# Binding a helical miniprotein to a Crp/Fnr family regulator

An arginine projected from a strand of the target, a bacterial Crp/Fnr family transcriptional regulator, placing a positive charge beside an otherwise largely hydrophobic surface. A 78-residue minibinder directed at this site was varied by single mutations, each made in the best design so far, termed the working design. All structures and binding effects described here were computed rather than measured, and however reasonable they seem, they remain predictions.

Target sequence: MIPDSPFYTHALKVLKQSALFGNLGEPVIQDMLLSFRMETWKRGVIVMDQDKTDQSFYVLISGRVKITRINPDTGRDFTLVLLGPGDGFDVVSLLDGKRHNISVVTLDDIEVVSSPIGTIHDWIEKHTEFNKAFLPYLGKQLRQISDLASDLALHDTETRLAKLFLQHTTQSNPHPRLKLIHDLSHEELASMIGSVRVVVNRHLQELKREGIITVRRGHLEVRELHALMEKIEEHLRLRGKGIENAPIHHSEGYKDRRGNPQKTDT

Starting binder sequence: MTPEEIDAATEAQLEAMLPELEEILQAVLESYDENEKNEKATSPRTKALLDQFFDLAFEIFNIADELFMRKLRRALAQ

The two are predicted to dock like this:
């Protein structure tokens, strides 16, 4: 990449502020950018690796993407993760150099920097301090997928929507800010919680009527974070009551998790 | 777990494994952070911890993805 271009300057700023790269010294980030290429994609495009042997790693400089899976029975997308500026994809491909069964779809027009995975591996070997940020970043992404599986099994759509808002909320003045999801369509929100637009619209109207959220210039805002948390806790109490009424498998199941698998149905 | 073992496992088995693997992953990460204070990045111990972390991460991904797909398929088929 050409140093000191407007794009290079912007990319450097984004990376310095990112979770993945922000703890690195600027010379280390600049060394990485020398080997990276700039690419742009239009909104609504599926970003695909060109070749399994030459898979690339991408870092977002502007815009958003979603990491999705397609339900093979219905053809509907389910959104696993939203990524913004400073995020990298596909981080799972960094583990084994292989393309995994996910889709990356642009939510906006995007600018990225890209490099072959082998080149990124060589850079990581040169700058092993990167692992201090990369390993927790990867762990967080894996826990998000695990949590989504749990949410689908345990929670109704209203609770899943509330949890989605909580997960994307940061403290800010004068009130909490939603990151990445503030201007999503109701259809996009539905894809994030495994629902449909009509159901999401109803829940959003209820939250607005209760004063928990507002909409300003197409942006969602959380006004009552405490009330949002209470909706989640209320559901957990009711679920707990249901569990208390069901038969309980005692300590043997816990002690035997590793060496004595209980083969229950499902 | 191999892909074949994951495919054959029940949801209850996969659900029981995830929190255990995630706890081990966190412990490996903490060991890596502590090791970085005392060892060179190229040491055999550093490489072993990285290999362990990546093996666990990949296993967790495959298990979580399979659970997710089974539950999503069920949730949308109602």
């Amino acid at each position: 990449m050409i140093p000191d271009s407007p794009f290079y300057t912007h990319a450097l700023k984004v990376l310095k502020q990112s979770a993945l790269f922000g703890n690195l010294g600027e010379p280390v980030i600049q060394d990485m950018l020398l080997s990276f290429r700039m690419e742009t994609w239009k909104r609504g495009v599926i970003v695909m690796d060109q070749d399994k042997t030459d898979q690339s790693f991408y870092v977002l400089i502007s815009g958003r993407v979603k990491i999705t899976r397609i339900n093979p029975d219905t053809g509907r997308d389910f959104t696993l993760v939203l990524l913004g500026p400073g995020d990298g994809f596909d981080v799972v491909s960094l583990l084994d150099g292989k393309r995994h069964n996910i889709s990356v779809v642009t939510l906006d027009d995007i600018e990225v920097v890209s490099s072959p995975i082998g080149t990124i591996h060589d850079w990581i070997e040169k700058h092993t301090e990167f692992n201090k940020a990369f390993l927790p970043y990867l762990g967080k992404q894996l826990r998000q997928i695990s949590d989504l599986a749990s949410d689908l099994a345990l929670h109704d759509t209203e609770t899943r929507l509330a949890k989605l808002f909580l997960q994307h909320t940061t403290q800010s003045n004068p009130h909490p800010r939603l990151k990445l999801i503030h201007d999503l369509s109701h259809e996009e929100l539905a894809s994030m919680i495994g629902s449909v637009r009509v159901v999401v619209n109803r829940h959003l109207q209820e939250l607005k009527r209760e004063g928990i959220i507002t909409v300003r210039r197409g942006h969602l805002e959380v006004r009552e974070l405490h009330a949002l948390m209470e909706k989640i806790e209320e559901h957990l109490r009711l679920r707990g009551k249901g569990i208390e009424n069901a038969p309980i498998h005692h300590s043997e199941g816990y002690k035997d998790r590793r060496g004595n698998p209980q083969k229950t149905d499902t | 777990m191999t892909p074949e073992e994951i495919d054959a496992a029940t949801e209850a088995q996969l659900e029981a494994m995830l929190p255990e693997l995630e706890e081990i992953l966190q412990a490996v990460l903490e060991s890596y952070d502590e090791n970085e204070k005392n060892e060179k990045a190229t040491s055999p111990r550093t490489k072993a911890l990285l290999d362990q972390f990546f093996d666990l991460a990949f296993e967790i991904f495959n298990i979580a993805d399979e659970l997710f797909m089974r539950k999503l398929r069920r949730a949308l088929a109602q």

The starting binder met the target with two helices joined by a loop. Its second helix supplied most of the interface, running from target L135 past L142 and I145 to F78 and L152, while its first helix made sparser contacts alongside.

## The middle of the interface

The first design carried F61Y, at a second-helix position where the phenylalanine had rested against target V92, H100, L142 and I145. The mutation was predicted to be beneficial, and this became the working design. Tyrosine kept the same neighbors, while binder Y32 gained a hydrogen bond to target N131, binder F54 reached target L138, and binder A57 moved from target L138 to L95. The new hydroxyl had no evident hydrogen-bond partner on the target, so the gain may have come from these small adjustments around a preserved aromatic ring.

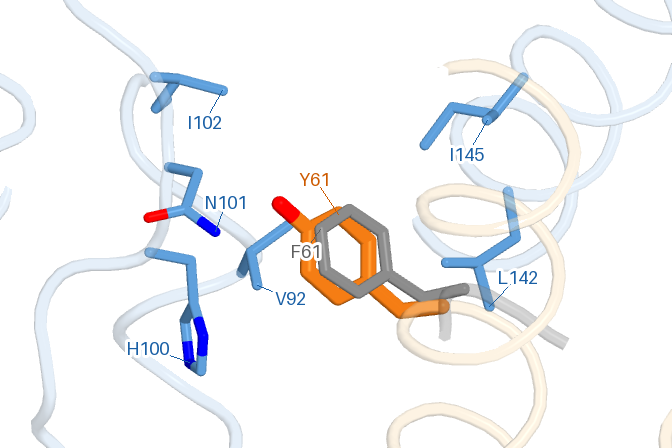
F61Y among target V92, H100, L142 and I145, with the old side chain in gray, the new one in orange and target residues in blue. The close-ups each come from a single predicted structure, whose polar contacts are dashed; the text follows the consensus of the predictions, so the two can differ.

Y61I replaced that ring, still lying against target V92, H100, L142 and I145, with a shorter, branched side chain. It was expected to reduce affinity sharply, and tyrosine was retained. The binder could no longer be placed on the target with confidence. Hydrophobicity alone was apparently insufficient here, perhaps because isoleucine lacked the reach and flat face of a ring.

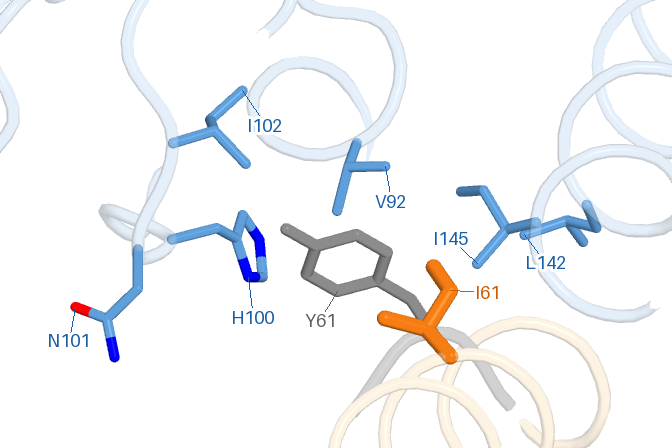
Y61I shown with target V92, H100, L142 and I145.

One turn along the helix, D65Y altered the aspartate that formed a salt bridge with R69, the target's projecting arginine. The change was predicted to be strongly deleterious and was discarded. No reliable binding geometry emerged. Tyrosine could not supply the negative charge, and its bulk may also have been hard to accommodate.

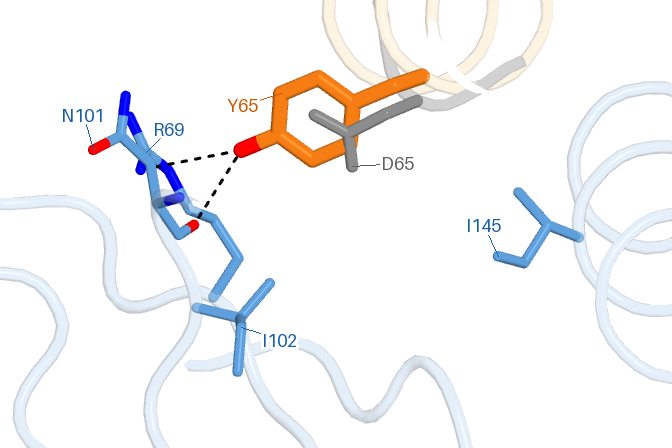
D65Y beside target R69, N101, I102 and I145.

## The first helix and the connecting loop

E22R reversed the charge of a first-helix glutamate that had hydrogen-bonded to target S146. This was expected to hurt binding considerably, so the glutamate stayed. Arginine still bonded to S146, but it brought its positive charge close to target R143. Repulsion between the two arginines probably outweighed the preserved hydrogen bond.

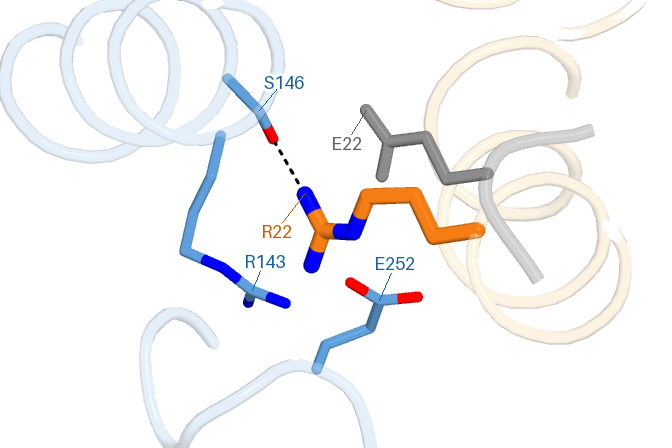
E22R with target R143, S146 and E252.

In the binder's loop, A41T enlarged an alanine that lay against target T128. The effect was predicted to be neutral, and the working design was unchanged. Threonine held no persistent contact with the target, which suggested that the alanine's contact had contributed little.

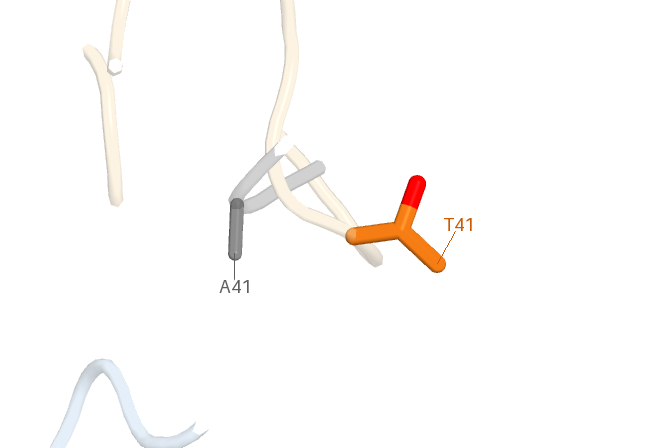
A41T with the old binder overlaid on the new pose and no target residue near enough to draw.

## The C-terminal part of the second helix

F68N put a small amide in place of a binder phenylalanine surrounded by target F78, L80, L148, A149 and L152. Affinity was expected to be greatly reduced, and the mutation was dropped. Asparagine hydrogen-bonded to the target backbone at I145 and A149 and still touched L148 and A149, but it no longer reached F78, L80 or L152. The binder shifted, separating its Y61 from target H100 and its L72 from target L152. New polar bonds seemed poor compensation for lost packing in so nonpolar a pocket.

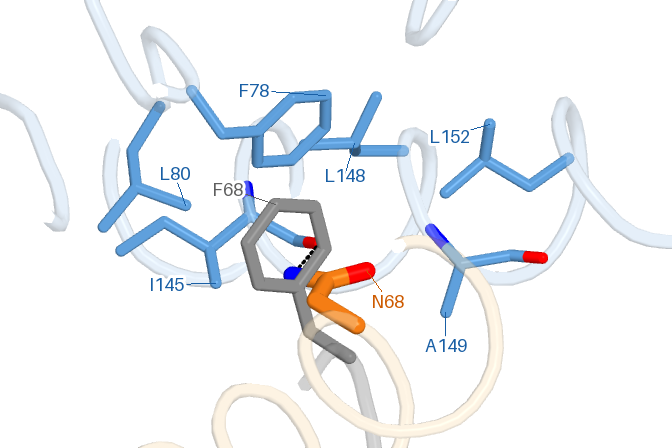
F68N among target F78, L80, I145, L148, A149 and L152.

The next design, L72R, changed a leucine that covered target F78 and L152 at the edge of the same pocket. It was predicted to be highly deleterious, and leucine was kept. Arginine gave up both contacts and sat near the like charge of target R76. In the displaced complex, binder E36 gained a salt bridge to target K132 and binder L76 met target T74, but these apparently could not offset the repulsion and lost packing.

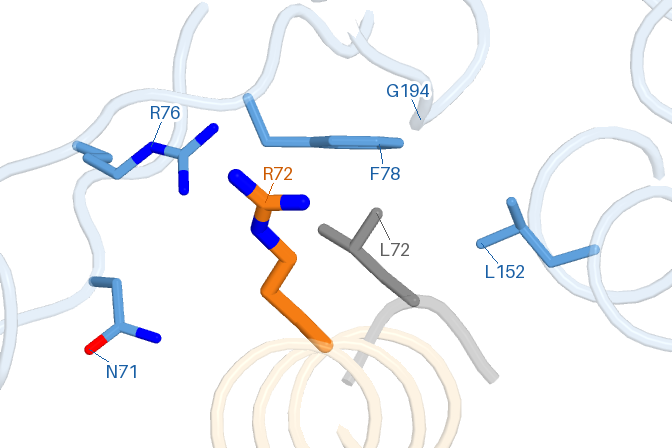
L72R with target N71, R76, F78 and L152.

F68I substituted an aliphatic side chain for the ring contacting target F78, L80, L148, A149 and L152. This mutation was expected to enhance affinity, and it joined F61Y in the working design. Isoleucine reached all the same residues as the binder settled into a new position. On the first helix, binder E11, L18 and L25 gained contacts with target S150, R143 and L135, respectively, while binder E22 lost its bond to target S146 and binder L29 left target L135 and P136. Taken with the asparagine result, this implied that the pocket needed nonpolar contact but not a ring, and that a smaller hydrophobe may have let both helices seat better.

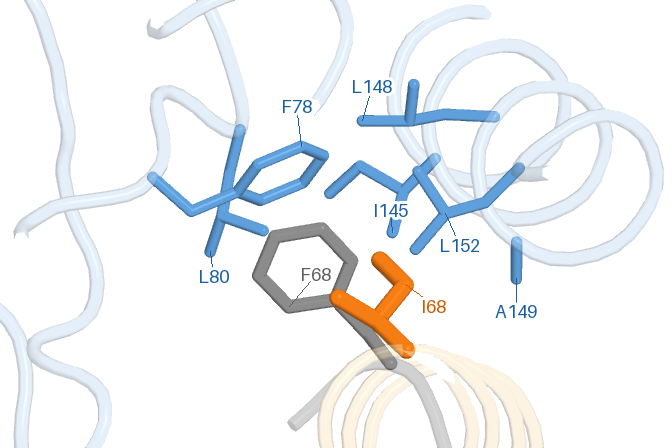
F68I among target F78, L80, L148, A149 and L152.

At the adjacent binder position, L67M lengthened a leucine that leaned on target A149. The substitution was expected to hurt substantially and was not carried forward. Methionine still touched A149, and binder E36 and F58 gained contacts with target K132 and V92. However, binder E11 left target S150, and binder K71 lost its hydrogen bonds to the target backbone at A149 and S150. These exchanges did not clearly explain so large an effect, although ordering a more flexible side chain may have carried a cost.

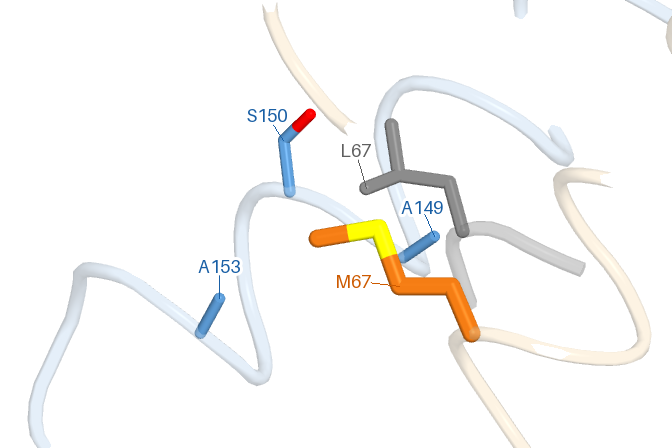
L67M next to target A149, S150 and A153.

## The loop and the central pocket

A41R placed a long, charged side chain on the loop alanine, which by then had no stable contact with the target. It was predicted to be neutral, and alanine remained. Arginine only grazed target K126 and T128. As with threonine, the position seemed too peripheral to matter much.

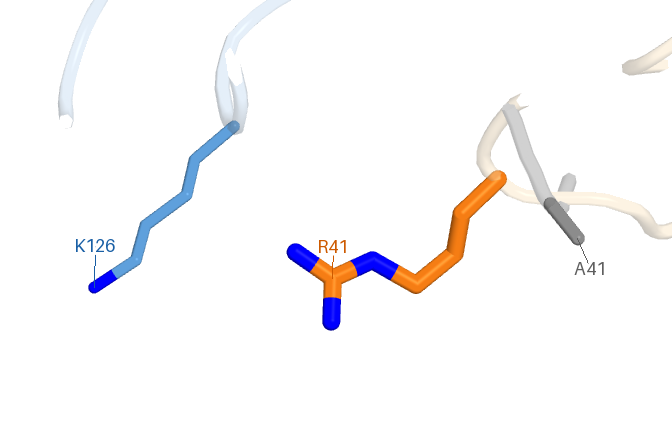
A41R near target K126.

Y61R exchanged the binder's central tyrosine, now packed against target V92 and I145, for arginine. A large reduction in affinity was expected, leaving the working design as it was. Arginine touched target V92 and L142 but not I145. The binder also moved, and its first helix traded the contacts gained with F68I for its earlier ones. Since neither isoleucine nor arginine could stand in for tyrosine, this pocket most likely favored an aromatic ring.

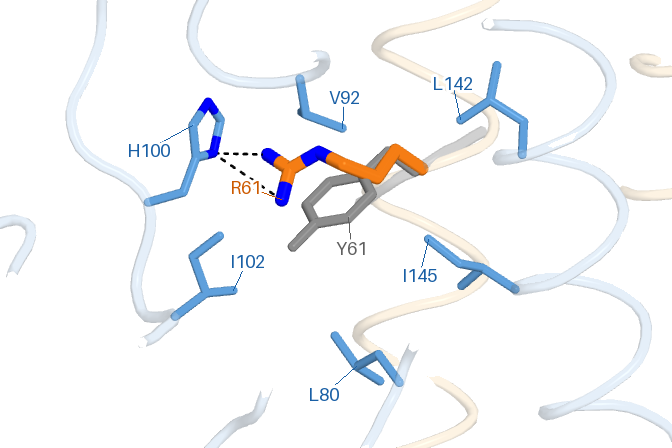
Y61R among target V92, H100, L142 and I145.

## The polar margins

E15Q removed the charge from a first-helix glutamate that had no lasting contact with the target. The mutation was expected to help and was adopted into the working design. Glutamine formed a hydrogen bond to target S150, as did binder E11, and binder L18 came against target S146. A neutral amide may have approached this surface, which included the acidic D147, more easily than a carboxylate. Binder K71 lost its backbone hydrogen bonds here too, so their loss alone was unlikely to explain the L67M result.

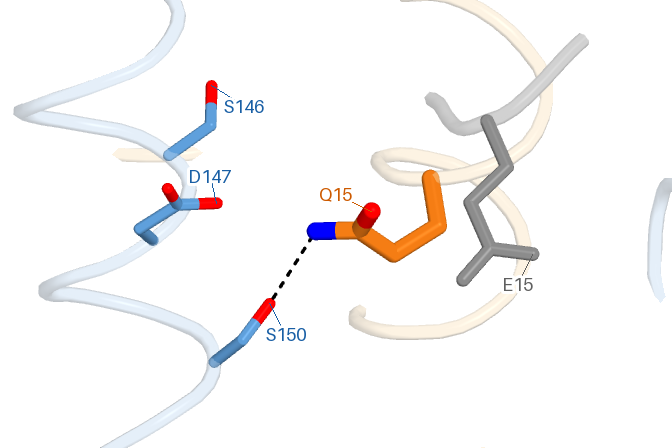
E15Q with target S146, D147 and S150.

Q26E made the opposite exchange further along the helix, at a glutamine that likewise lacked a steady partner on the target. It was predicted to be deleterious and was set aside. Glutamate found no partner either, but binder Q15 lost its bond to target S150 and binder L18 parted from target S146. The effect therefore appeared indirect, and the local contacts did not reveal its cause.

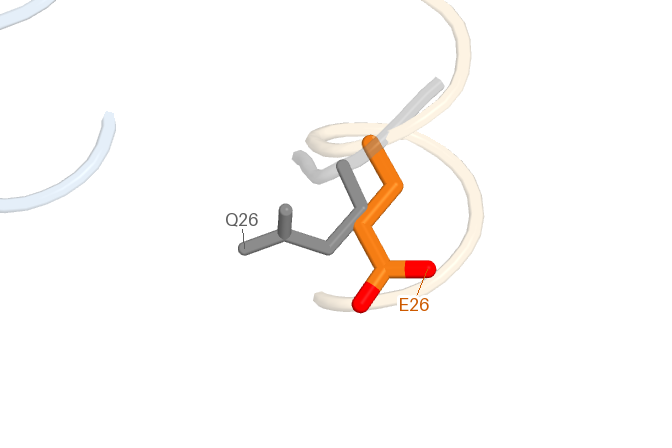
Q26E, with no target residue close enough to be shown.

T42D introduced a negative charge at a loop threonine that made no consistent contact with the target. This design was expected to reduce affinity, and threonine was retained. Aspartate also stayed free of the target, yet the binder shifted. Its E11 and L14 lost contact with target S150 and S146, while its E22 and L29 recovered their original partners. An altered loop conformation might have repositioned the first helix, although the contacts could not establish this.

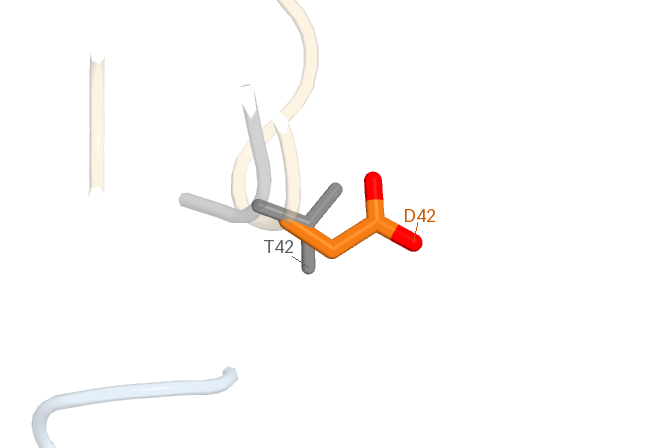
T42D in the binder's loop, with no target residue within drawing range.

## The interface as a whole

The best design combined F61Y, F68I and E15Q. Together these mutations were expected to enhance affinity greatly over the starting binder, and the interface was modelled with confidence.

Final binder sequence: MTPEEIDAATEAQLQAMLPELEEILQAVLESYDENEKNEKATSPRTKALLDQFFDLAFEIYNIADELIMRKLRRALAQ

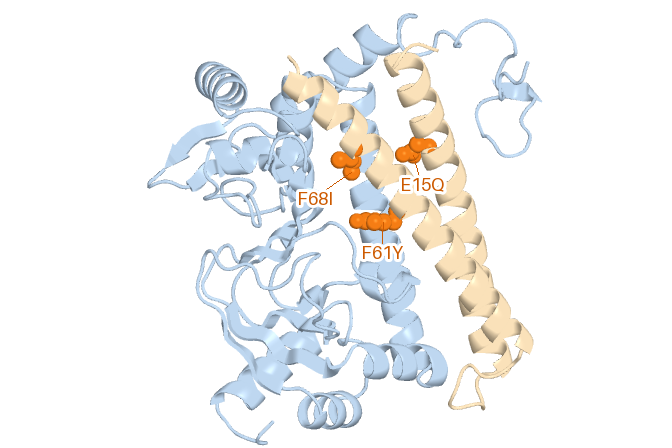
The final complex, with the target in pale blue, the binder in pale orange and the side chains that differ from the start as orange spheres.

The predictions favored a binder whose second helix carried the interface. It needed an aromatic ring at position 61, preferably tyrosine, against target V92, L142 and I145, and an aspartate at 65 to pair with target R69. A compact hydrophobe at 68 suited the pocket formed by target F78, L148, A149 and L152, with leucines flanking it at 67 and 72. Binder F53, F54 and F58 covered the surface around target L95 and L135, although they were never varied. On the first helix, a neutral amide at 15 was favored opposite target S150, while loop position 41 tolerated both replacements tried.

The predictions disfavored removing the ring at binder position 61, replacing the acid at 65 with a bulky ring, making 68 polar or putting methionine at 67. They also argued against arginine at 22 or 72, where it approached target R143 or R76, and against acidic residues at 26 or 42, even though neither position held a steady contact with the target.